Target, an HTH-type FeoC domain-containing transcriptional regulator from Turicimonas (possibly one domain of it): MTLSELKILVQERGQISLKELSLHFGSDESAIEAMMDRWIQKGLVKKVEPTKAQCSGCAFCGDDARFHYEWIGPRVVKFVNK

Starting antibody Fv: VH: EVQLQESGPSLVKPSQTLSLTCSVTGDEERKESVSWIRKFPGNKLEYMGYINYNGRIYYHPSLKSRISITRDTSKNQYYLQLNSVTTEDTATYYCASYGLKVWGAGTTVTVSS VL: DIVLTQSPATLSVTPGDSVSLSCRASQSVKRLVHWYQQKSHESPRLLIKYAPELLSGIPSRFSGSGSGTDFTLSINSVETEDFGMYFCQQDFSVPYTFGGGTKLEIK

The two are predicted to dock like this:
């Protein structure tokens, strides 16, 4: 798994947990954390710590959800399909 | 908890545009990604596409020329349009949350003269 | 396209039996296989993500395994509410695809 693959997946999903990234790529969470620091430093990705209330009813709430990443880089403004 | 509900016409004539709405509740932060899936007669499932909260869209390649997925964040509604339908587009249409964790009840659309 | 082939197409069992449902991918999808249950007149329900990850609220009699191309959903001691259709799905590579399903029915 590469730095670019991580960025593309976070951008594609908008939000994705560290656990889900680890399972998606088959890589250790610590390795993914270290690589994601690059995109956080570039201001394209944000690390979001869950609060108990914020996890209720959200897609990232789970037994081992510790935090997730959010895409904060450029957004797609238009979705005109033809 | 997040809940989704599809709505739209149950009958569409060939060559017309199928238009469906997915209404989402329980998503106060407006950060949901919505996928559209359809189930054909015979229990075949097709992943049609998605739109996420930051505006990124994916369309199944076979549908790309006919499909449009959009949203209205103020209403927390997501829309599917499928142009130039044929009887082969007869299916039950679902919207689903991120990772297909929560599904709407589904709406059956028949394409017939 | 990655084809997911589920077998058997139909599995007839008595409640209390233990069963295994197969999903085979035409090429490696790593662990990116997910399992859904659909009962009559209901929407699909996600049971298992990423091969073995059981969703919260799903009974522990359900389990999943596999990686690469061969995946298995197992039900230990089938209960009457378990009868219905089971689908596998991959999201490793676009287009995302579903298997053709296995019908679990009462003998």
């Amino acid at each position: 798994m590469t730095l670019s693959e991580l960025k593309i997946l976070v951008q594609e999903r908008g939000q994705i947990s560290l656990k889900e990234l680890s399972l998606h790529f088959g890589s250790d969470e610590s390795a993914i954390e270290a690589m994601m620091d690059r995109w956080i430093q570039k201001g394209l990705v944000k690390k979001v710590e869950p609060t108990k209330a914020q996890c209720s009813g959200c897609a990232f709430c789970g037994d081992d959800a510790r935090f997730h990443y959010e895409w904060i880089g450029p957004r797609v403004v238009k979705f005109v399909n033809k | 908890e997040v809940q989704l509900q599809e709505s739209g016409p149950s009958l569409v004539k060939p060559s017309q545009t199928l238009s469906l709405t997915c209404s989402v509740t329980g998503d106060e932060e407006r950060k949901e990604s919505v996928s559209w899936i359809r189930k054909f007669p015979g229990n075949k499932l097709e992943y049609m596409g998605y739109i996420n909260y930051n505006g990124r869209i994916y369309y199944h390649p076979s549908l790309k020329s006919r499909i449009s997925i959009t949203r209205d964040t103020s209403k927390n509604q997501y829309y599917l349009q499928l142009n130039s339908v044929t009887t082969e587009d007869t299916a039950t249409y679902y919207c689903a949350s991120y990772g297909l964790k929560v599904w709407g009840a589904g709406t059956t659309v028949t394409v017939s003269s | 396209d990655i084809v997911l082939t589920q077998s058997p197409a139909t599995l007839s069992v008595t409640p209390g039996d233990s069963v295994s449902l197969s999903c085979r991918a035409s090429q490696s999808v790593k662990r990116l296989v997910h399992w859904y249950q659909q009962k009559s007149h209901e929407s699909p329900r996600l049971l298992i993500k990423y091969a073995p990850e059981l969703l919260s609220g799903i009974p522990s009699r359900f389990s999943g395994s596999g990686s690469g191309t061969d995946f298995t959903l197992s039900i230990n001691s089938v209960e009457t509410e378990d009868f219905g259709m089971y689908f596998c799905q991959q999201d490793f590579s676009v287009p995302y695809t579903f298997g053709g399903g296995t019908k679990l029915e009462i003998k």

Numbering runs sequentially along each chain, and binder residues carry the prefix VH or VL. At the start, VL faces a helical stretch of the target around K19, E20, L23 and H24. VH covers target E12 through Q15, reaches E70 and R75, and touches a loop at G57, A59 and F60.

Every structure and binding outcome here is a computed prediction, with nothing measured at the bench. Each mutant is built on the reference, the best design so far, and compared with it.

Problem: Would I regret ordering VL Y50F?

Solution: Not really; predicted binding is unchanged, so the reference stays. VL Y50, in CDR-L2, hydrogen bonds to target E20 and rests against E20 and L23. Phenylalanine lacks the hydroxyl for that bond but lies against K19 and L23. Meanwhile, VH N52 gains a bond to the target R13 backbone, and VH Y53 meets E70. The hydroxyl appears dispensable here.

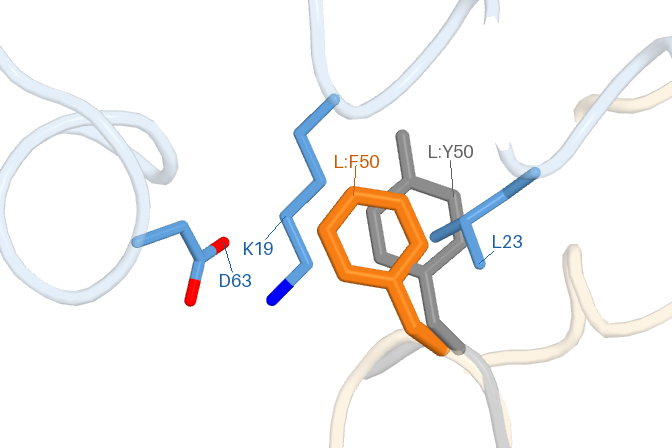
VL Y50F near target K19, L23 and D63, with the old binder laid onto the new pose, the old side chain gray, the new one orange and target residues blue. The close-ups each come from a single predicted structure, whose polar contacts are dashed; the discussion ignores those that don't recur across predictions.

Problem: Does VH K101D reduce affinity for the target?

Solution: Yes, predicted affinity falls, and the change is dropped. The CDR-H3 lysine only grazes target C58 and C61, yet with aspartate the binder has no reliable placement. Such faint contacts do not explain the loss, though reversing the charge could disturb the loop or its surroundings.

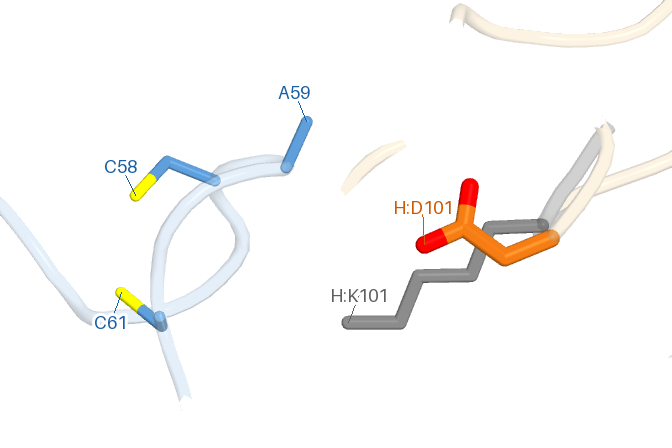
VH K101D near target C58, A59 and C61, with the mutant laid onto the earlier pose.

Problem: How does VL Y50P compare with the reference?

Solution: It is predicted to underperform and is set aside. Tyrosine touches target E20 and L23, whereas the proline mutant cannot be placed with confidence. Proline removes the aromatic ring and constrains the backbone, and either could unsettle CDR-L2.

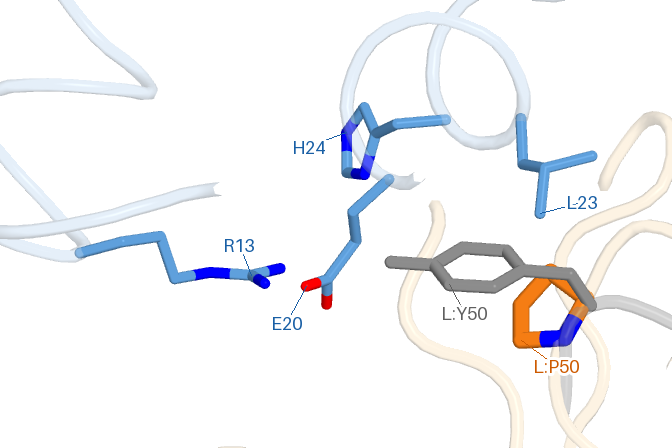
VL Y50P near target R13, E20, L23 and H24, with the mutant laid onto the earlier pose.

Problem: Would I regret ordering VH N54Y/Y59W with VL K30H?

Solution: Not really; computed binding holds level, and the reference stands. The pose shifts. In CDR-H2, VH 54 moves from target R75 to E70, while VH 59 trades packing on N81 for a brush with V80. In CDR-L1, VL K30 skims H24 and F25, whereas histidine bonds to the backbone of L23 and H24. VL L32 also reaches L23. The individual effects cannot be separated.

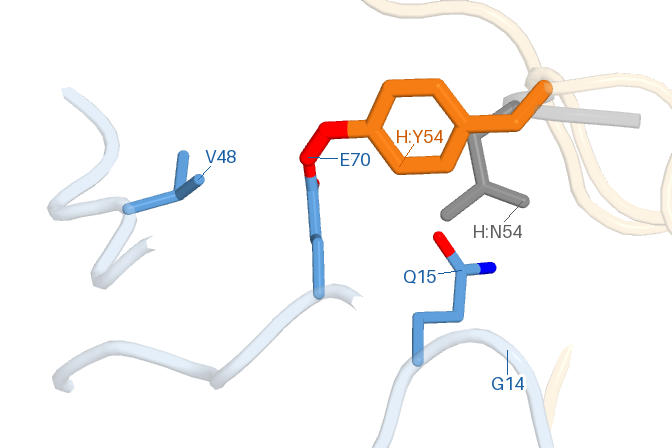
VH N54Y near target G14, Q15, V48 and E70, with the old binder laid onto the new pose.

Problem: Does VH V34W weaken binding?

Solution: No, predicted affinity rises, and this becomes the reference. Neither residue at this CDR-H1 position makes steady contact with the target. The pose shifts, however: the VL F92 backbone bonds to target H24, and VL V94 settles against E12. The bulkier tryptophan probably acts indirectly, by altering packing within the Fv.

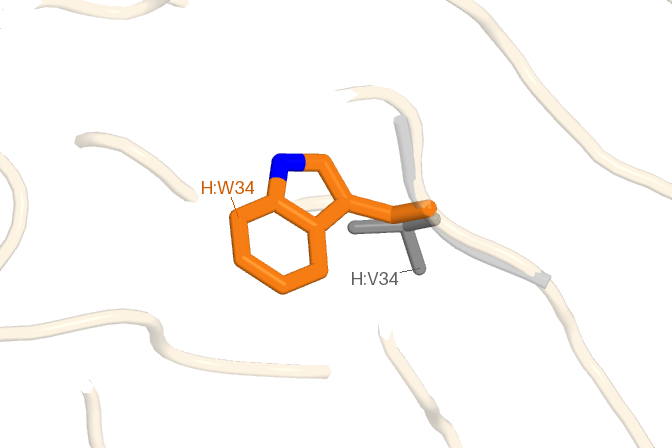
VH V34W, with the old binder laid onto the new pose and no target residue close enough to draw.

Problem: How does VH R56H measure up against the reference?

Solution: It is predicted to do better and is carried forward. In the current pose, this CDR-H2 arginine barely reaches target W71 and P74. Histidine sits against G14, where the absence of a side chain may suit a compact, flat ring. The pose shifts again, bringing VH E32 into a bond with the target A59 backbone, VH Y98 onto A59 and VH V102 onto G57.

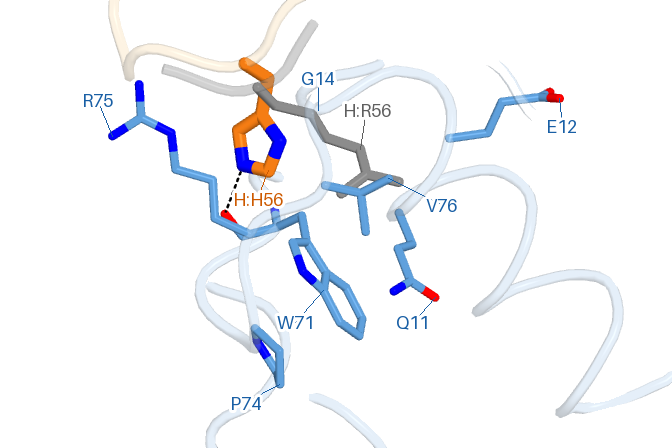
VH R56H near target E12, G14, W71, P74 and R75.

Problem: Is VL P95L an order I would regret?

Solution: Probably; modelled binding gets worse, so proline stays. Neither side chain touches the target consistently. Still, VL Y96 next door loses its hydrogen bond to target R13, VH H56 leaves G14 and VH V102 leaves G57. Proline likely holds CDR-L3 in a shape that supports the wider interface.

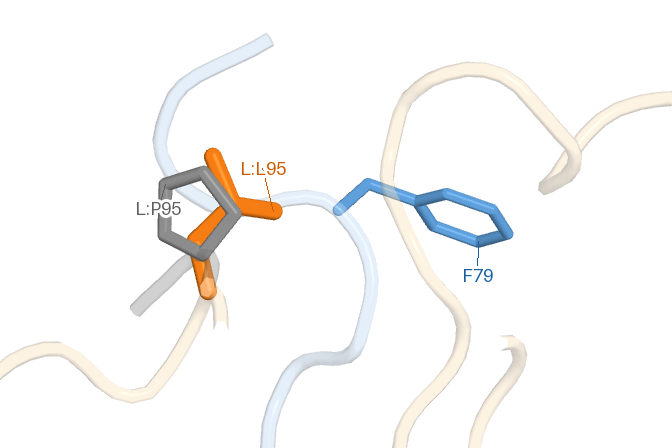
VL P95L near target F79.

Problem: Does VH E32Y with VL R31V/L32N reduce affinity?

Solution: Yes, predicted affinity drops sharply, and none of these changes is kept. In the reference, VH E32 lies against target C58 and A59 and bonds to the A59 backbone, while VL R31 rests on L23 and VL L32 on H24. The mutant has no dependable pose. Disturbing CDR-H1 and CDR-L1 together may remove too much support, but no one change can be blamed.

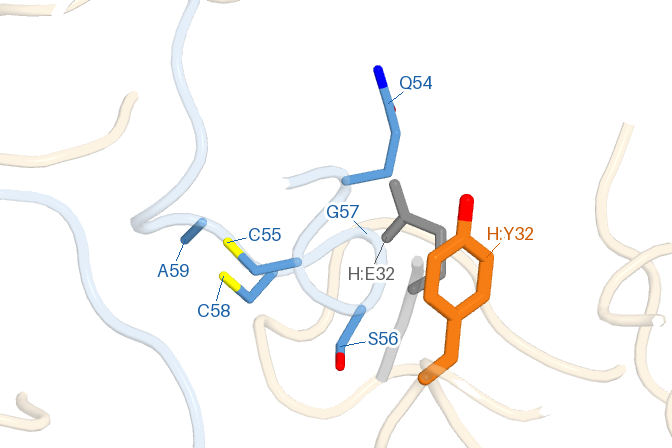
VH E32Y near target Q54, G57, C58 and A59.

Problem: How does VH G55R fare against the reference?

Solution: It is predicted to match it and is not adopted. The CDR-H2 glycine bonds through its backbone to target R75, whereas arginine packs against R75. VH E29 loses a bond to target T51, VH Y53 leaves Q15 and VH Y98 leaves A59. Arginines can stack despite their like charges, which may offset these losses.

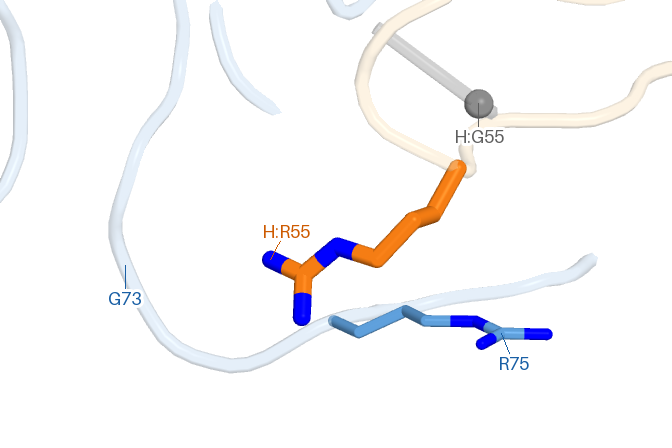
VH G55R near target G73 and R75.

Problem: Would I regret ordering VL Y50I?

Solution: Very likely; predicted binding is far worse, and tyrosine stays. The ring currently lies against target K19 and L23, and with isoleucine no trustworthy pose emerges. Since phenylalanine is tolerated earlier and proline is not, the position seems to need a broad aromatic face more than hydrophobicity alone.

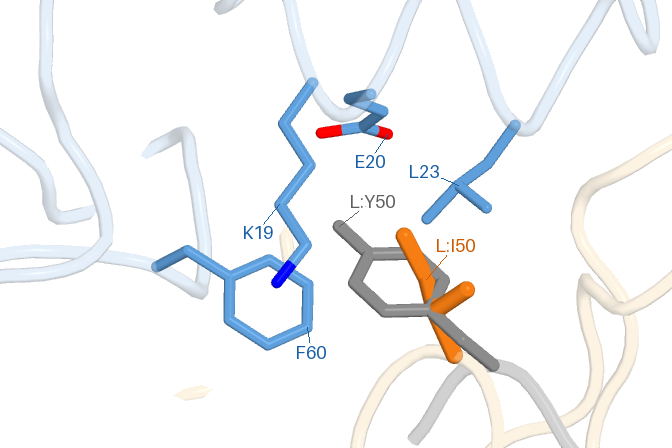
VL Y50I near target K19, E20, L23 and F60.

Problem: Does VL V94T lower affinity?

Solution: No, computed affinity is steady, and the reference is unchanged. Valine and threonine are similar in size, and both only skim target E12 from CDR-L3. The added hydroxyl finds no evident partner.

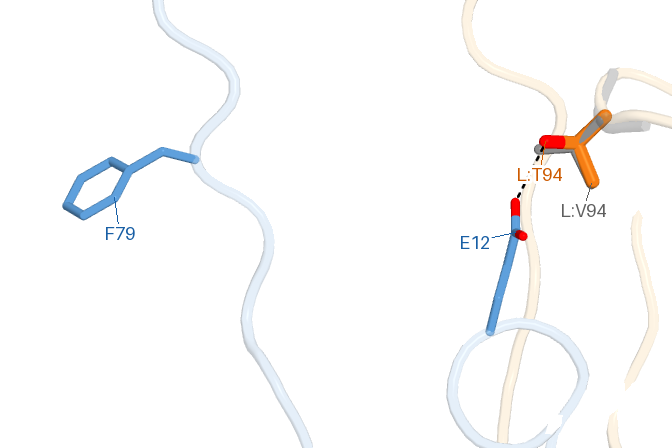
VL V94T near target E12 and F79.

Problem: How does VL D91H compare with the reference?

Solution: It is predicted to outperform it and takes its place. The CDR-L3 aspartate bonds through its backbone to target R13, but puts a negative charge close to E20. Histidine instead hydrogen bonds to E20. VL L32 now packs against that glutamate too, and VL Y50 regains its bond to it. Relieving the repulsion plausibly lets VL close around E20.

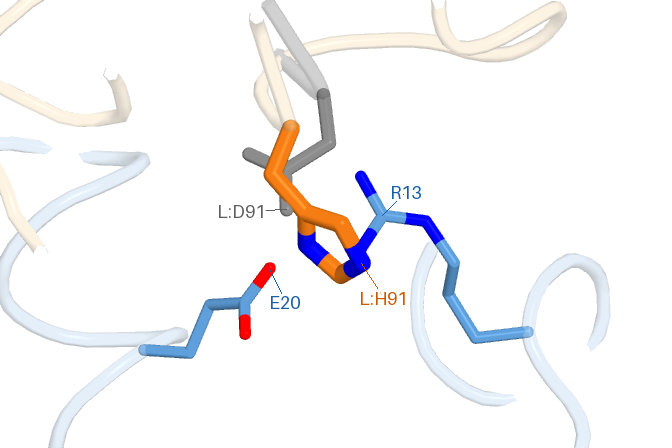
VL D91H near target R13 and E20.

Problem: Would I regret ordering VL K30R?

Solution: Not really; expected binding is about the same, so lysine stays. It brushes target L23 through G26, while arginine lies more firmly on H24 and F25. The charge is conserved, and the extra contact brings no clear benefit.

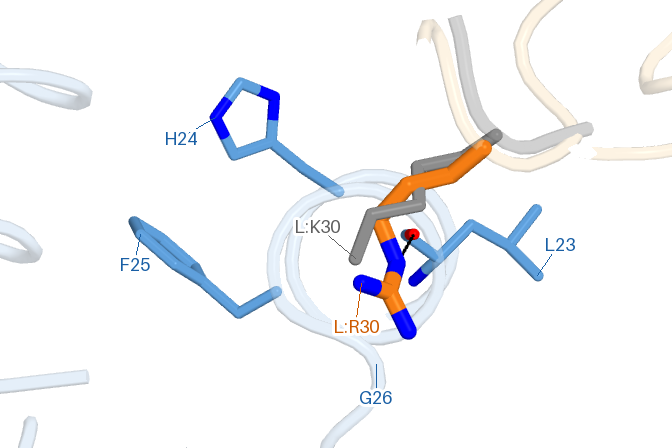
VL K30R near target L23, H24, F25 and G26.

Problem: Does VL H91T cost affinity?

Solution: No, predicted affinity holds, and histidine remains in the reference. Threonine gives up the bond to target E20 and makes a backbone bond to R13, as aspartate does. This suggests that the earlier gain owes more to removing the negative charge than to histidine's own hydrogen bond.

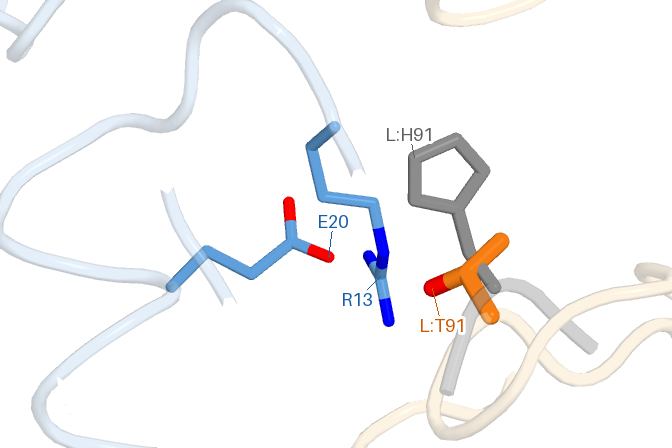
VL H91T near target R13 and E20.

Problem: How does VL Y50I perform now that the reference carries VL H91?

Solution: It is predicted to fall far short and is again discarded. Tyrosine packs against target K19 and L23 and bonds to E20, while isoleucine keeps only L23. Given the phenylalanine result, the missing ring and its reach to K19 probably matter more than the missing hydroxyl.

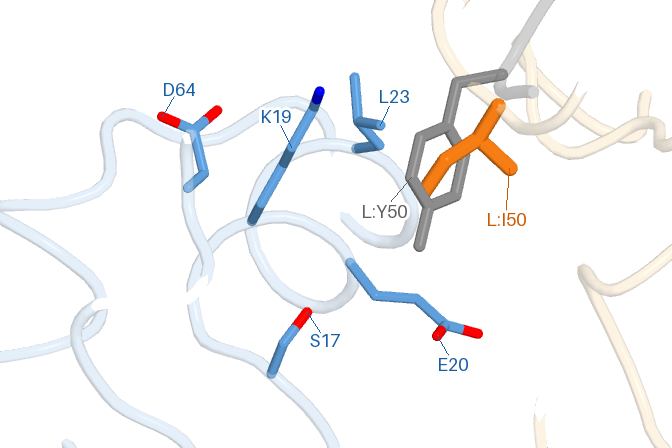
VL Y50I near target S17, K19, E20, L23 and D64.

Problem: Would I regret ordering VH E32N/N52L with VL V94L?

Solution: No, predicted binding improves, and all three changes enter the reference. VH 32 goes from packing on target C58 to grazing G57 and C58. VH 52, in CDR-H2, loses its bond to the R13 backbone but keeps Q15 and adds G14. VL 94 extends from E12 to cover R13 as well.

Elsewhere, VH V2 meets target G57, VH K31 meets Q54 and VH N54 bonds to E70. VH S33 and VH Y53 lose contacts with Q15, and VH H56 loses a bond to the E12 backbone. The leucines may help by covering backbone and the nonpolar stems of polar side chains, but the gain can only be credited to the set.

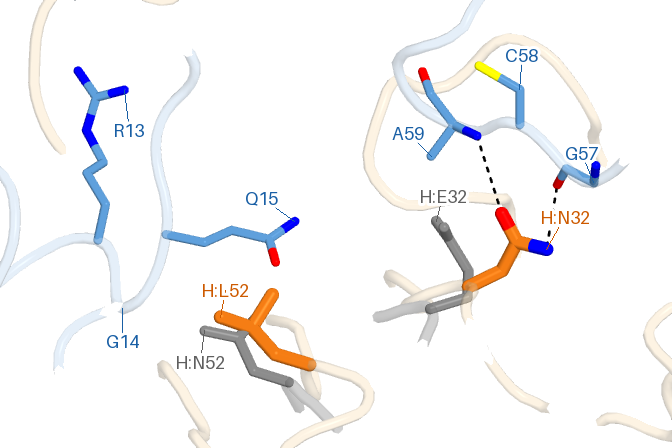
VH N52L/E32N near target R13, G14, Q15, G57, C58 and A59.

Problem: Does VL S93G reduce affinity?

Solution: No, modelled affinity is level, and serine is retained. Both residues only graze target R13 from CDR-L3, so the side chain seems to contribute little. New bonds from the VH K31 backbone to target Q54 and from VH H56 to the E12 backbone bring no clear gain.

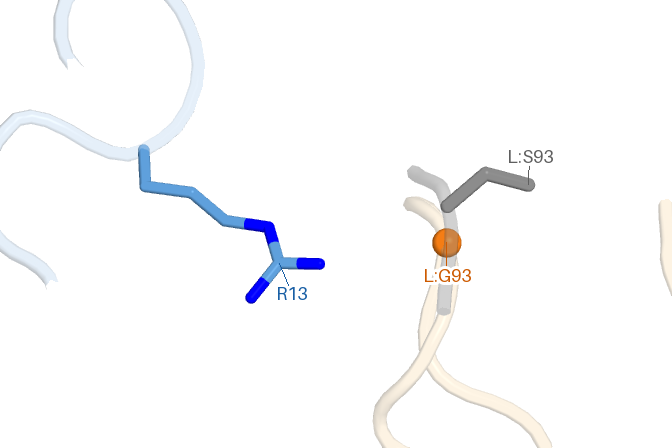
VL S93G near target R13.

The best design overall carries VH E32N/V34W/N52L/R56H and VL D91H/V94L. It is predicted to bind far better than the start, with a confidently modelled interface.

Final sequences: VH: EVQLQESGPSLVKPSQTLSLTCSVTGDEERKNSWSWIRKFPGNKLEYMGYILYNGHIYYHPSLKSRISITRDTSKNQYYLQLNSVTTEDTATYYCASYGLKVWGAGTTVTVSS VL: DIVLTQSPATLSVTPGDSVSLSCRASQSVKRLVHWYQQKSHESPRLLIKYAPELLSGIPSRFSGSGSGTDFTLSINSVETEDFGMYFCQQHFSLPYTFGGGTKLEIK

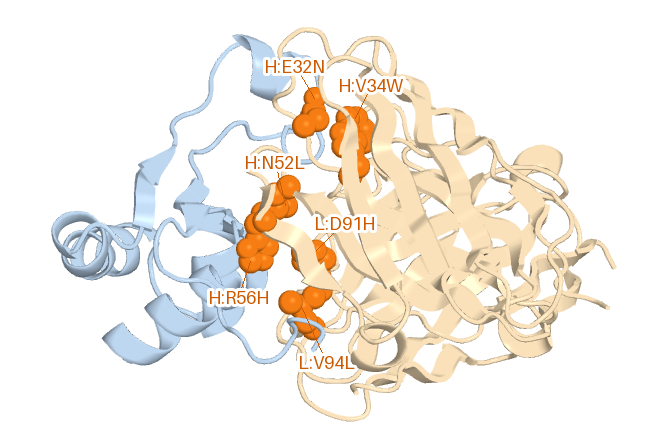
The final complex, with the target pale blue, the binder pale orange and side chains that differ from the start as orange spheres.

Against the target's K19 to H24 helix, the predictions favor an aromatic ring at VL 50 and an uncharged residue, histidine or threonine, at VL 91 beside E20. VL R31 and VL L32 pack along this helix, VL F92 lies on H24, and VL E53 forms a salt bridge with K19.

Over target E12 to Q15, they favor histidine at VH 56 and, as part of a set with VH N32, leucines at VH 52 and VL 94. Target R13 is held by hydrogen bonds from VL Y96, VH Y50 and the CDR-L3 backbone. Polar VH Y53 and VH N54 bond to target E70, and VH Y98 rests on F60. Behind the interface, tryptophan at VH 34 and proline at VL 95 appear to support the pose.

The predictions argue against isoleucine or proline at VL 50, aspartate at VL 91 or VH 101, leucine at VL 95, and the combination of VH E32Y with VL R31V/L32N.